Biochemist: The target is a Streptomyces protein of the thioesterase II family.

Its sequence: MTPILCFPPAGAGASFFAQWRVSVSSGCTLLPVDLPGKEKRYVEEPHRRVSSLVRQLVPELRAVIGDADRVALFGHSFGAVLAYEVAFALAEEAGREVLLFASGSPGPATRRELRITGRDDEGFLDGVHQLTGYRHPALEDPELRELLLPGLRADIEMHETYEPEASRLMHLPVIAMRGTDDSLVSAAAAAEWAAVTSGSFRLEEVPGSHMYLVDRWPEVVGIIQSALSDRASS

The starting minibinder, 78 residues long: SRLRRLIEVVLLLISRHPDELRRNFRRYYGDDDDDDLERFIDAARAADDNDDPDEEDIVDVLELFVLFISFFLFDASR

This is the structural model for those sequences.
Amino acid sequence: MTPILCFPPAGAGASFFAQWRVSVSSGCTLLPVDLPGKEKRYVEEPHRRVSSLVRQLVPELRAVIGDADRVALFGHSFGAVLAYEVAFALAEEAGREVLLFASGSPGPATRRELRITGRDDEGFLDGVHQLTGYRHPALEDPELRELLLPGLRADIEMHETYEPEASRLMHLPVIAMRGTDDSLVSAAAAAEWAAVTSGSFRLEEVPGSHMYLVDRWPEVVGIIQSALSDRASS
Amino acid sequence: SRLRRLIEVVLLLISRHPDELRRNFRRYYGDDDDDDLERFIDAARAADDNDDPDEEDIVDVLELFVLFISFFLFDASR
């Protein structure tokens, strides 16, 4: 059984991946990551720095994946940053194969230029839409918006302040992914992920915009599982 | 508090979207689990009536919260 750890985009929680499990084969287990301050962990304080969040998540996720010889990590947009940081920590452990799927994100060294953390709620939500081309549908409900907005603000602050360690290089396979029509993350930007690994790298493109995976998640799951099947035969 | 406001919003959504909640619950848990949905709703009511809700009621409130988030996510993709 190969666990597939899934990290949602900013403001979303584990439920973002709820439909994905219907396409998962018997050789894989989909494990959407529950984040402090979100959904089932709502009563916990959200983190405001990627390093702080990753420090908490790594031991939790080690316990979840147990003795698995192999783990896949998938993340979209901000979630790709979390997936990358966790993948790096897990790849340092002997005897475990790690694969990273980075969706809808430039490489981690690319600076975030637009700063929206200090805006009022309306300006902030407009800024999130500008940065992502997306607003989680639950944010259209005023009562759910009130509950979800603090976690979204925390995620955006983490993304804005994220600084990856310099000169870091992994040896694990990396598959970058993007929507063919994504105007926010170009093919060149997604290809920047090649720099994080000395192992194999490829870019997979799927029809759609920045949030292509909302509609095309069966193809995303297929790409992940196909990559895992190829590794299992080698 | 975050917990108190969460309980209030979940109860409001139950009253506002009862058919959507039941449909989404059946999507994830199947038809044989209708008694489980009533348990979750009863837990949310118990949590609302108690200044210091027990952890089992809080877990059930959080399940309903996730079901409503999933409902909006799933229906918006239609």
């Amino acid at each position: 059984m190969t666990p597939i750890l899934c990290f949602p985009p900013a403001g979303a929680g584990a439920s973002f991946f709820a439909q994905w499990r219907v396409s998962v084969s018997s050789g894989c287990t989909l494990l959407p990551v529950d984040l402090p301050g979100k959904e089932k962990r709502y009563v916990e304080e959200p983190h405001r720095r990627v390093s702080s969040l990753v420090r908490q998540l790594v031991p939790e996720l080690r316990a979840v994946i147990g003795d698995a010889d192999r783990v896949a990590l998938f993340g979209h947009s901000f979630g790709a940053v979390l997936a990358y940081e966790v993948a790096f920590a897990l790849a340092e452990e002997a005897g475990r194969e790690v694969l990273l799927f980075a969706s809808g994100s430039p490489g981690p060294a690319t600076r975030r230029e637009l700063r929206i953390t200090g805006r009022d709620d309306e300006g902030f939500l407009d800024g999130v839409h500008q940065l992502t081309g997306y607003r989680h549908p639950a944010l259209e409900d005023p009562e759910l918006r009130e509950l979800l907005l603090p976690g979204l603000r925390a995620d955006i602050e983490m993304h804005e302040t994220y600084e990856p360690e310099a000169s870091r290089l992994m040896h694990l396979p990396v598959i970058a992914m993007r929507g063919t029509d994504d105007s926010l993350v170009s093919a060149a930007a997604a290809a920047e992920w090649a720099a994080v690994t000395s192992g194999s790298f490829r870019l997979e493109e799927v029809p759609g915009s920045h949030m292509y995976l909302v509609d095309r998640w069966p193809e995303v799951v297929g790409i992940i599982q196909s990559a895992l099947s190829d590794r299992a035969s080698s | 508090s975050r917990l108190r406001r969460l309980i209030e919003v979940v109860l409001l959504l139950i009253s506002r979207h009862p058919d959507e909640l039941r449909r989404n619950f059946r999507r994830y848990y199947g038809d044989d689990d209708d008694d489980d949905l009533e348990r979750f709703i009863d837990a949310a009511r118990a949590a609302d009536d108690n200044d210091d809700p027990d952890e089992e009621d809080i877990v059930d409130v959080l399940e309903l919260f996730v079901l409503f988030i999933s409902f909006f996510l799933f229906d918006a993709s239609r």

Where do they meet?

Structural biologist: Binder helices 1 and 4 cover the target's Tyr42, Leu144, Leu147 and Leu148, a greasy patch bordered by the acidic Glu39, Asp141, Glu143 and Glu146. Both the structures and the effects of swaps come from computer prediction, not measurement.

Biochemist: What do Phe65→Tyr and Phe72→Lys do to the binder?

Structural biologist: Phe65 touches target Glu39, Tyr42 and those leucines; Phe72 meets target Ala138, Asp141 and Leu144. The pair is predicted to be helpful, making this mutant the working design. Tyr65 keeps most of the old contacts, while Lys72 forms a salt bridge with Asp141. Lysine plausibly suits the acidic border, though either swap could be responsible.

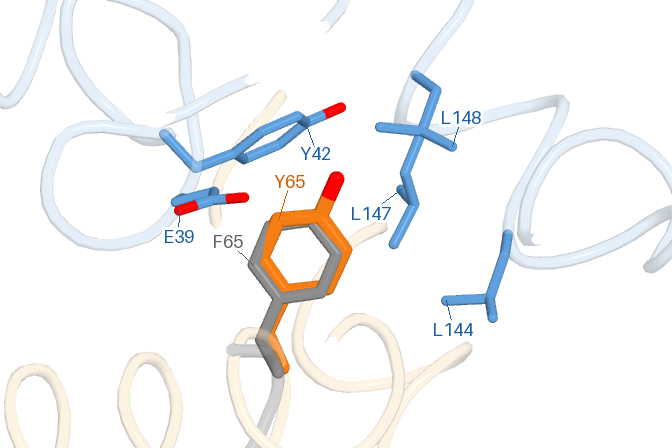
Phe65→Tyr near target Tyr42 and Leu147, with the old side chain gray, the new orange and target residues blue. Each close-up shows one of several predicted models, with close polar atoms joined by dashes; only those that persist from model to model count as bonds in the text.

Biochemist: And adding Arg2→Lys and Ser70→Ile?

Structural biologist: Arg2 hydrogen-bonds to the target backbone at Gly37 and Tyr42; Ser70 grazes target Ser15. By the model, this mutant is more likely to bind, so both swaps join the working design. Lys2 bonds to the backbone of target Tyr42 and Glu44, and Ile70 rests against target Ser15 and Ala18, perhaps burying more surface.

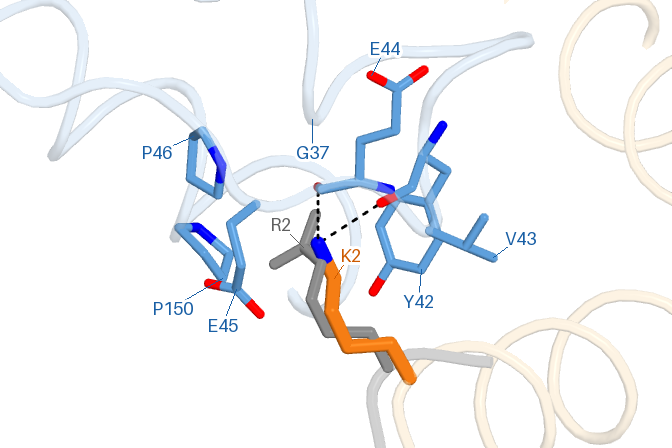
Arg2→Lys beside target Gly37, Tyr42 and Glu44.

Biochemist: What about the binder's Ser15→Asn and Leu62→Lys?

Structural biologist: Binder Ser15 has no lasting contact; Leu62 leans on target Lys40. The prediction is very harmful. The binder shifts, and its Glu63 loses a salt bridge to Lys40, possibly because the two lysines repel.

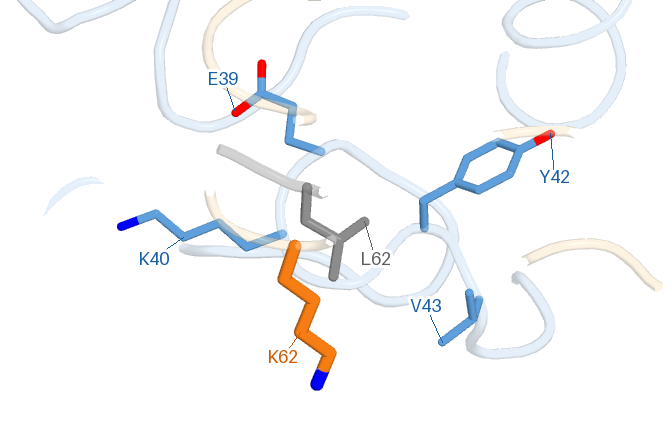
Leu62→Lys near target Lys40.

Biochemist: Asp42→Ala with Leu73→Gln?

Structural biologist: Asp42 makes no steady contact, while Leu73 touches target Ser15, His136 and Pro137. These are predicted to be harmless, but aren't kept. Gln73 hydrogen-bonds to His136, which may offset the lost packing.

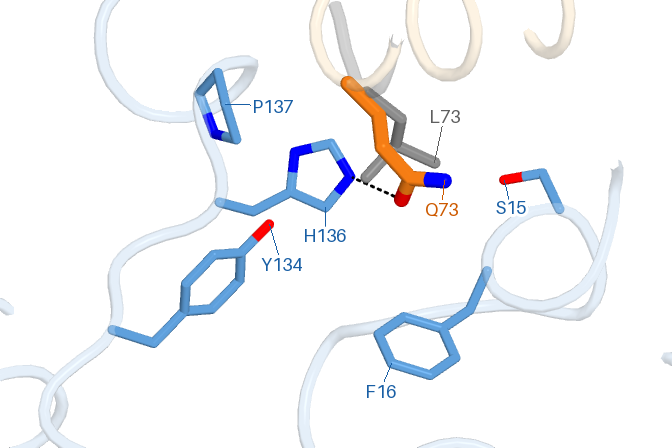
Leu73→Gln with target Ser15, His136 and Pro137.

Biochemist: Suppose Leu73→Gln comes with Val59→Glu instead?

Structural biologist: Val59 also lacks a regular target partner. Binding is about as likely as before, by the model, and the working design stands. The bond to target His136 recurs, suggesting position 73 accepts a polar side chain.

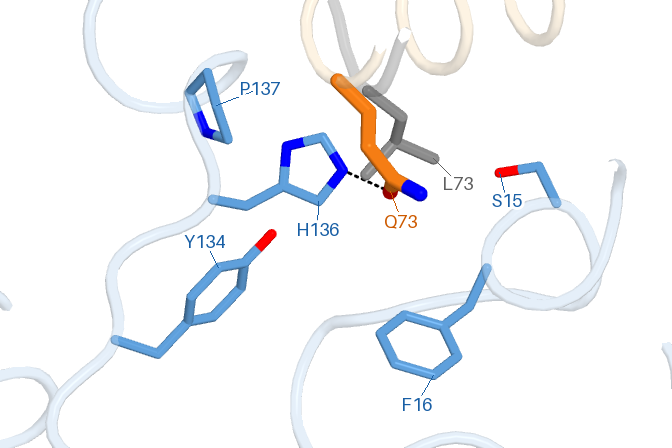
Leu73→Gln near target Tyr134 and His136.

Biochemist: How do Leu13→Gln and Phe74→Glu fare?

Structural biologist: Leu13 contacts target Leu144, and Phe74 target Gln19. The model finds them harmless, though neither carries forward. Gln13 still reaches Leu144 and hydrogen-bonds to target Asp141 and Glu143, perhaps compensating as Glu74 lets go of Gln19.

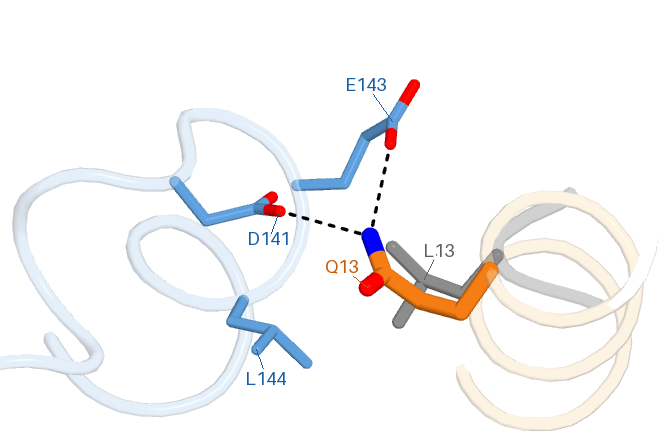
Leu13→Gln beside target Asp141, Glu143 and Leu144.

Biochemist: Leu3→Ile and Tyr65→Asp?

Structural biologist: Leu3 touches target Val43; Tyr65 spans the greasy patch. This mutant is far less likely to bind, by the model. Ile3 retains Val43, but the binder moves, with Asp65 off the leucines and near target Glu39. Lost aromatic packing and charge repulsion are the likely causes.

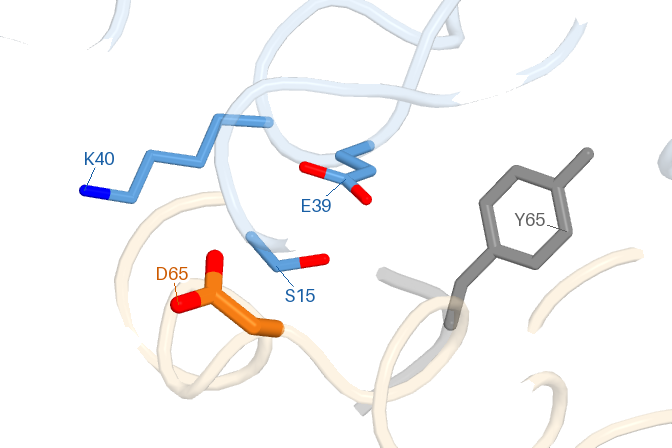
Tyr65→Asp, with the binders superimposed, near target Ser15, Glu39 and Lys40.

Biochemist: What happens with Leu62→Glu and Lys72→Val?

Structural biologist: Leu62 meets target Lys40. Lys72 lies against target Pro137, Ala138 and Leu144, without its salt bridge in the working design. Together the swaps are predicted to be very harmful. The binder repositions: Val72 reaches target His136 and Leu148, and Tyr65 leaves target Leu144 and Leu147. Glu62 still touches Lys40, but binder Glu63 loses its bridge. Either swap might drive the movement.

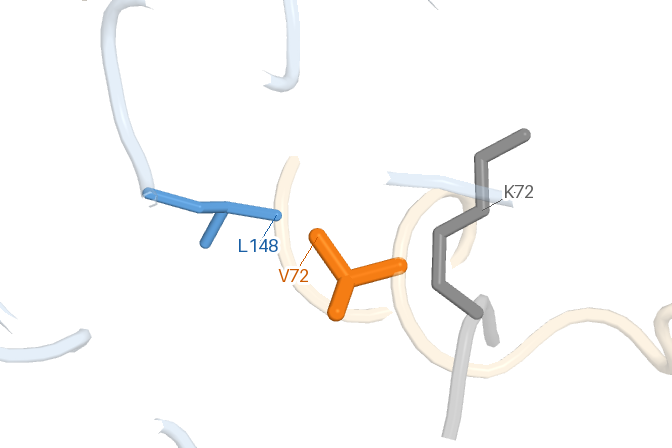
Lys72→Val, with the binders superimposed, near target Leu148.

Biochemist: And Arg5→Lys with Lys72→Gly?

Structural biologist: Arg5 pairs with target Glu146, and Lys72 has those same neighbors. The model rates binding less likely. Lys5 preserves the salt bridge, whereas Gly72 hardly reaches the target, so I suspect the missing side chain and glycine's weak helix preference.

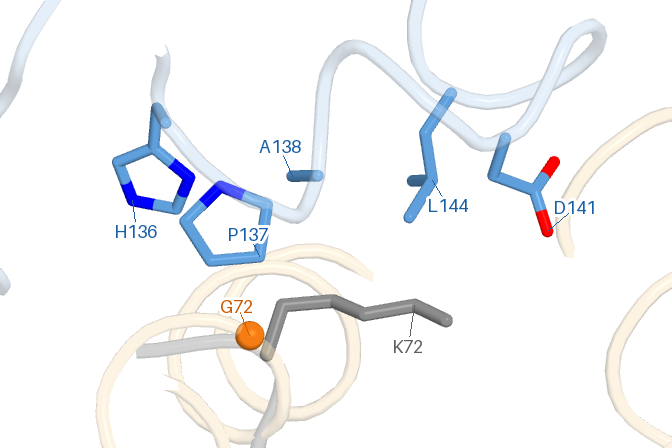
Lys72→Gly near target Pro137, Ala138 and Leu144.

Biochemist: Tyr65→Val alongside Phe68→Trp?

Structural biologist: Tyr65 covers the patch, and Phe68 touches target Leu144. This combination comes out very harmful in the prediction. Val65 reaches only target Leu147, while Trp68 stays on Leu144. A bigger ring nearby apparently cannot replace the one at 65.

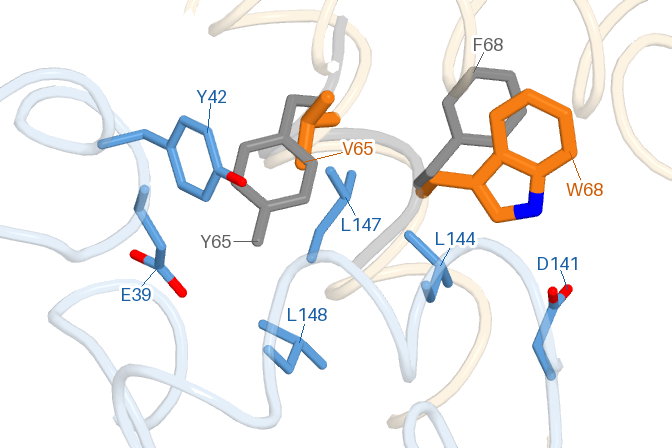
Tyr65→Val and Phe68→Trp with target Tyr42, Leu144 and Leu147.

Biochemist: What of Lys72→Gln and Phe74→Tyr?

Structural biologist: Lys72 sits by target Pro137, Ala138 and Leu144, Phe74 by target Gln19. The swaps are predicted to be harmful. Gln72 keeps those neighbors, but Tyr74 only brushes Gln19. Removing positive charge near the acidic border may matter.

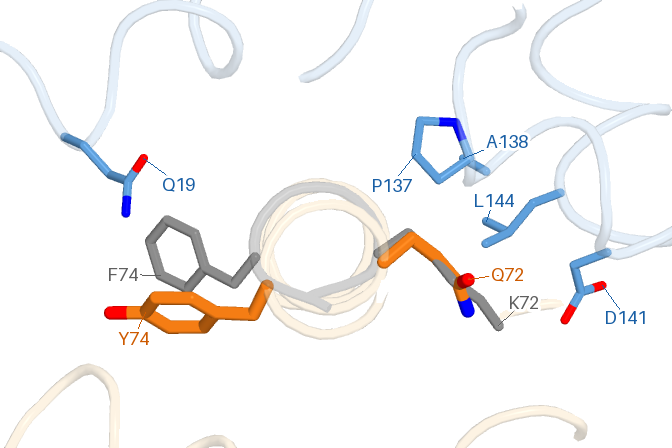
Lys72→Gln and Phe74→Tyr with target Gln19, Pro137 and Asp141.

Biochemist: Leu3→Tyr plus Phe74→Gly?

Structural biologist: The old residues touch target Val43 and Gln19, respectively. Binding becomes less likely, by the model. Tyr3 holds Val43, Gly74 loses contact, and binder Lys2 loses its bonds to the target backbone. Tyrosine's bulk might displace its neighbor, or glycine might loosen helix 4.

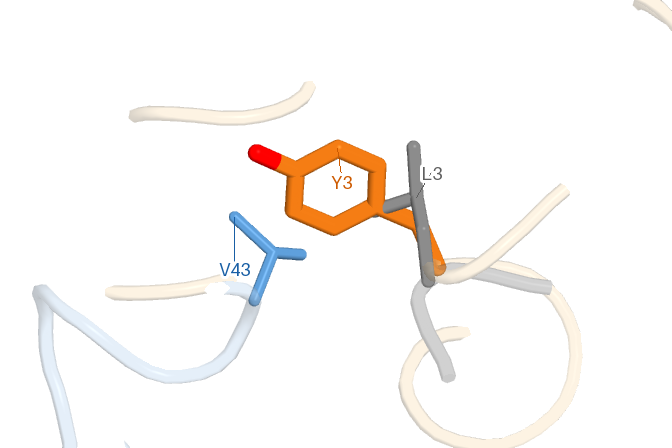
Leu3→Tyr beside target Val43.

Biochemist: How about Leu6→Tyr and Phe74→His?

Structural biologist: Leu6 rests on target Tyr42, Phe74 on target Gln19. The predicted effect is very harmful. Tyr6 adds target Leu147 and His74 hydrogen-bonds to Gln19, yet binder Tyr65 loses target Tyr42 and Leu148. The new tyrosine may crowd it.

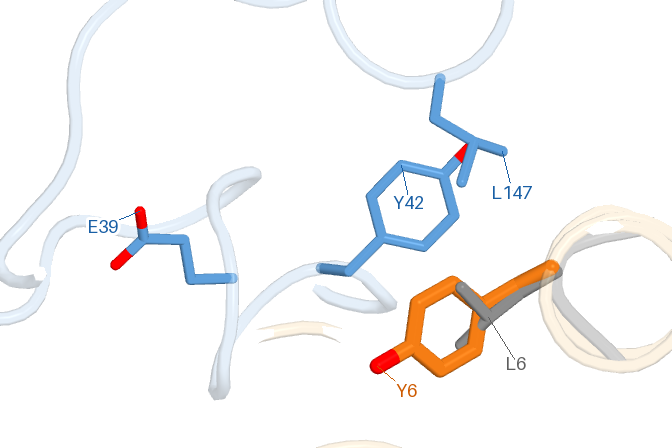
Leu6→Tyr near target Glu39, Tyr42 and Leu147.

Biochemist: Ile70→Leu with Lys72→Ile?

Structural biologist: Ile70 touches target Ser15 and Ala18; Lys72 touches target Pro137, Ala138 and Leu144. By the model, the mutant is less likely to bind. Leu70 misses Ala18, and Ile72 keeps the contacts without the charge, so shape or charge could explain it.

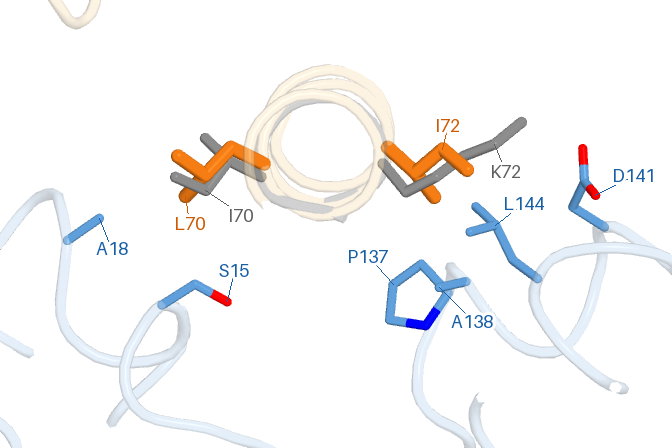
Ile70→Leu and Lys72→Ile with target Ser15, Ala18 and Asp141.

Biochemist: And Arg16→Phe with Tyr65→Arg?

Structural biologist: Arg16 forms salt bridges with target Asp141 and Glu143, while Tyr65 occupies the patch. Binding is predicted to be far less likely. The model cannot place this binder reliably, so new contacts offer no explanation. Both swaps plausibly mismatch their surroundings.

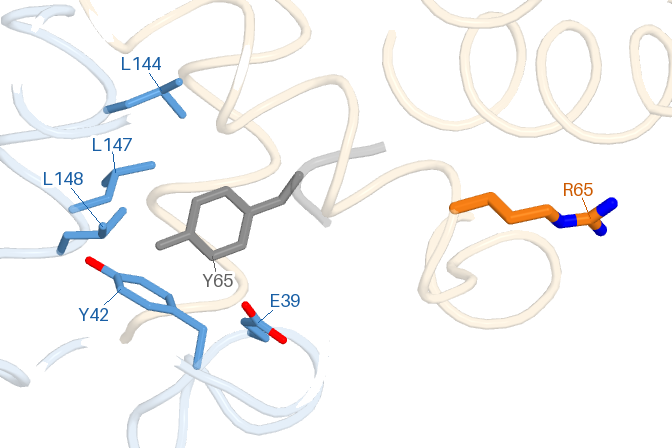
Tyr65→Arg, overlaid on the working design, near target Tyr42 and Leu147.

Biochemist: What do Val66→Pro and Ala76→Gly do?

Structural biologist: Val66 contacts target Glu39, and Ala76 target Pro137. They are predicted to be very harmful swaps. Pro66 retains its contact and Gly76 doesn't. That small loss explains little; proline probably distorts helix 4, and glycine may fray it.

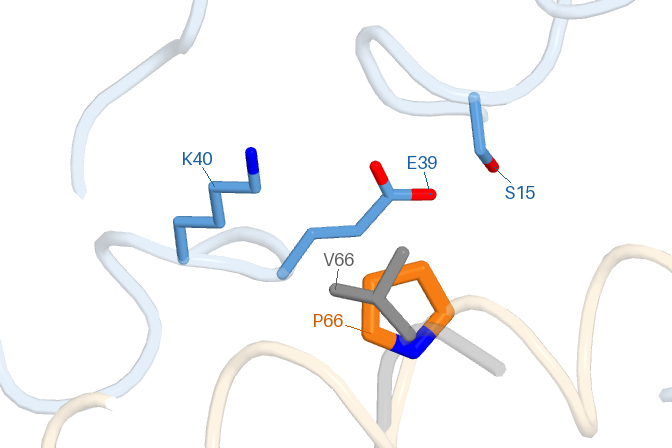
Val66→Pro near target Ser15, Glu39 and Lys40.

Biochemist: Which design comes out best overall?

Structural biologist: The one carrying Arg2→Lys, Phe65→Tyr, Ser70→Ile and Phe72→Lys, whose interface is confidently predicted: SKLRRLIEVVLLLISRHPDELRRNFRRYYGDDDDDDLERFIDAARAADDNDDPDEEDIVDVLELYVLFIIFKLFDASR

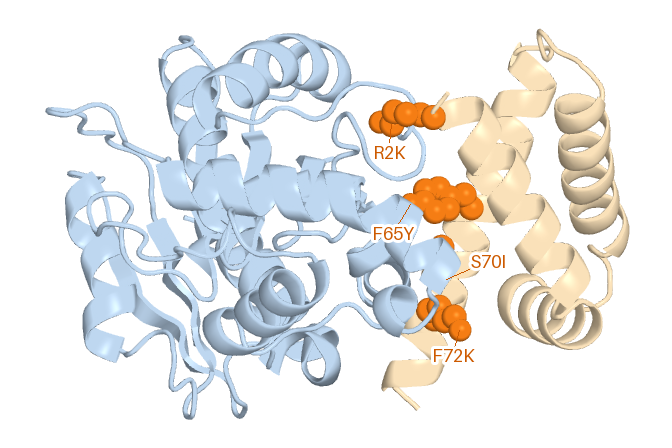
The final complex, with the target pale blue, the binder pale orange and the swapped side chains as orange spheres.

Biochemist: So what does this target want?

Structural biologist: The predictions favor an aromatic ring at binder position 65 over the target's Tyr42 and leucines, supported by the binder's nonpolar Leu6, Leu62 and Ile70. They favor positive side chains at 5, 16 and 72 along the acidic border, Lys2 reaching the target backbone, and Glu63 opposite target Lys40. Glutamine seems tolerated at 13 and 73, where it finds hydrogen bonds.

They disfavor small or charged residues at 65, charge at 62, tyrosine at 3 or 6, uncharged replacements at 72, and helix breakers in helix 4. Since the swaps come in pairs, each single-position preference remains an inference.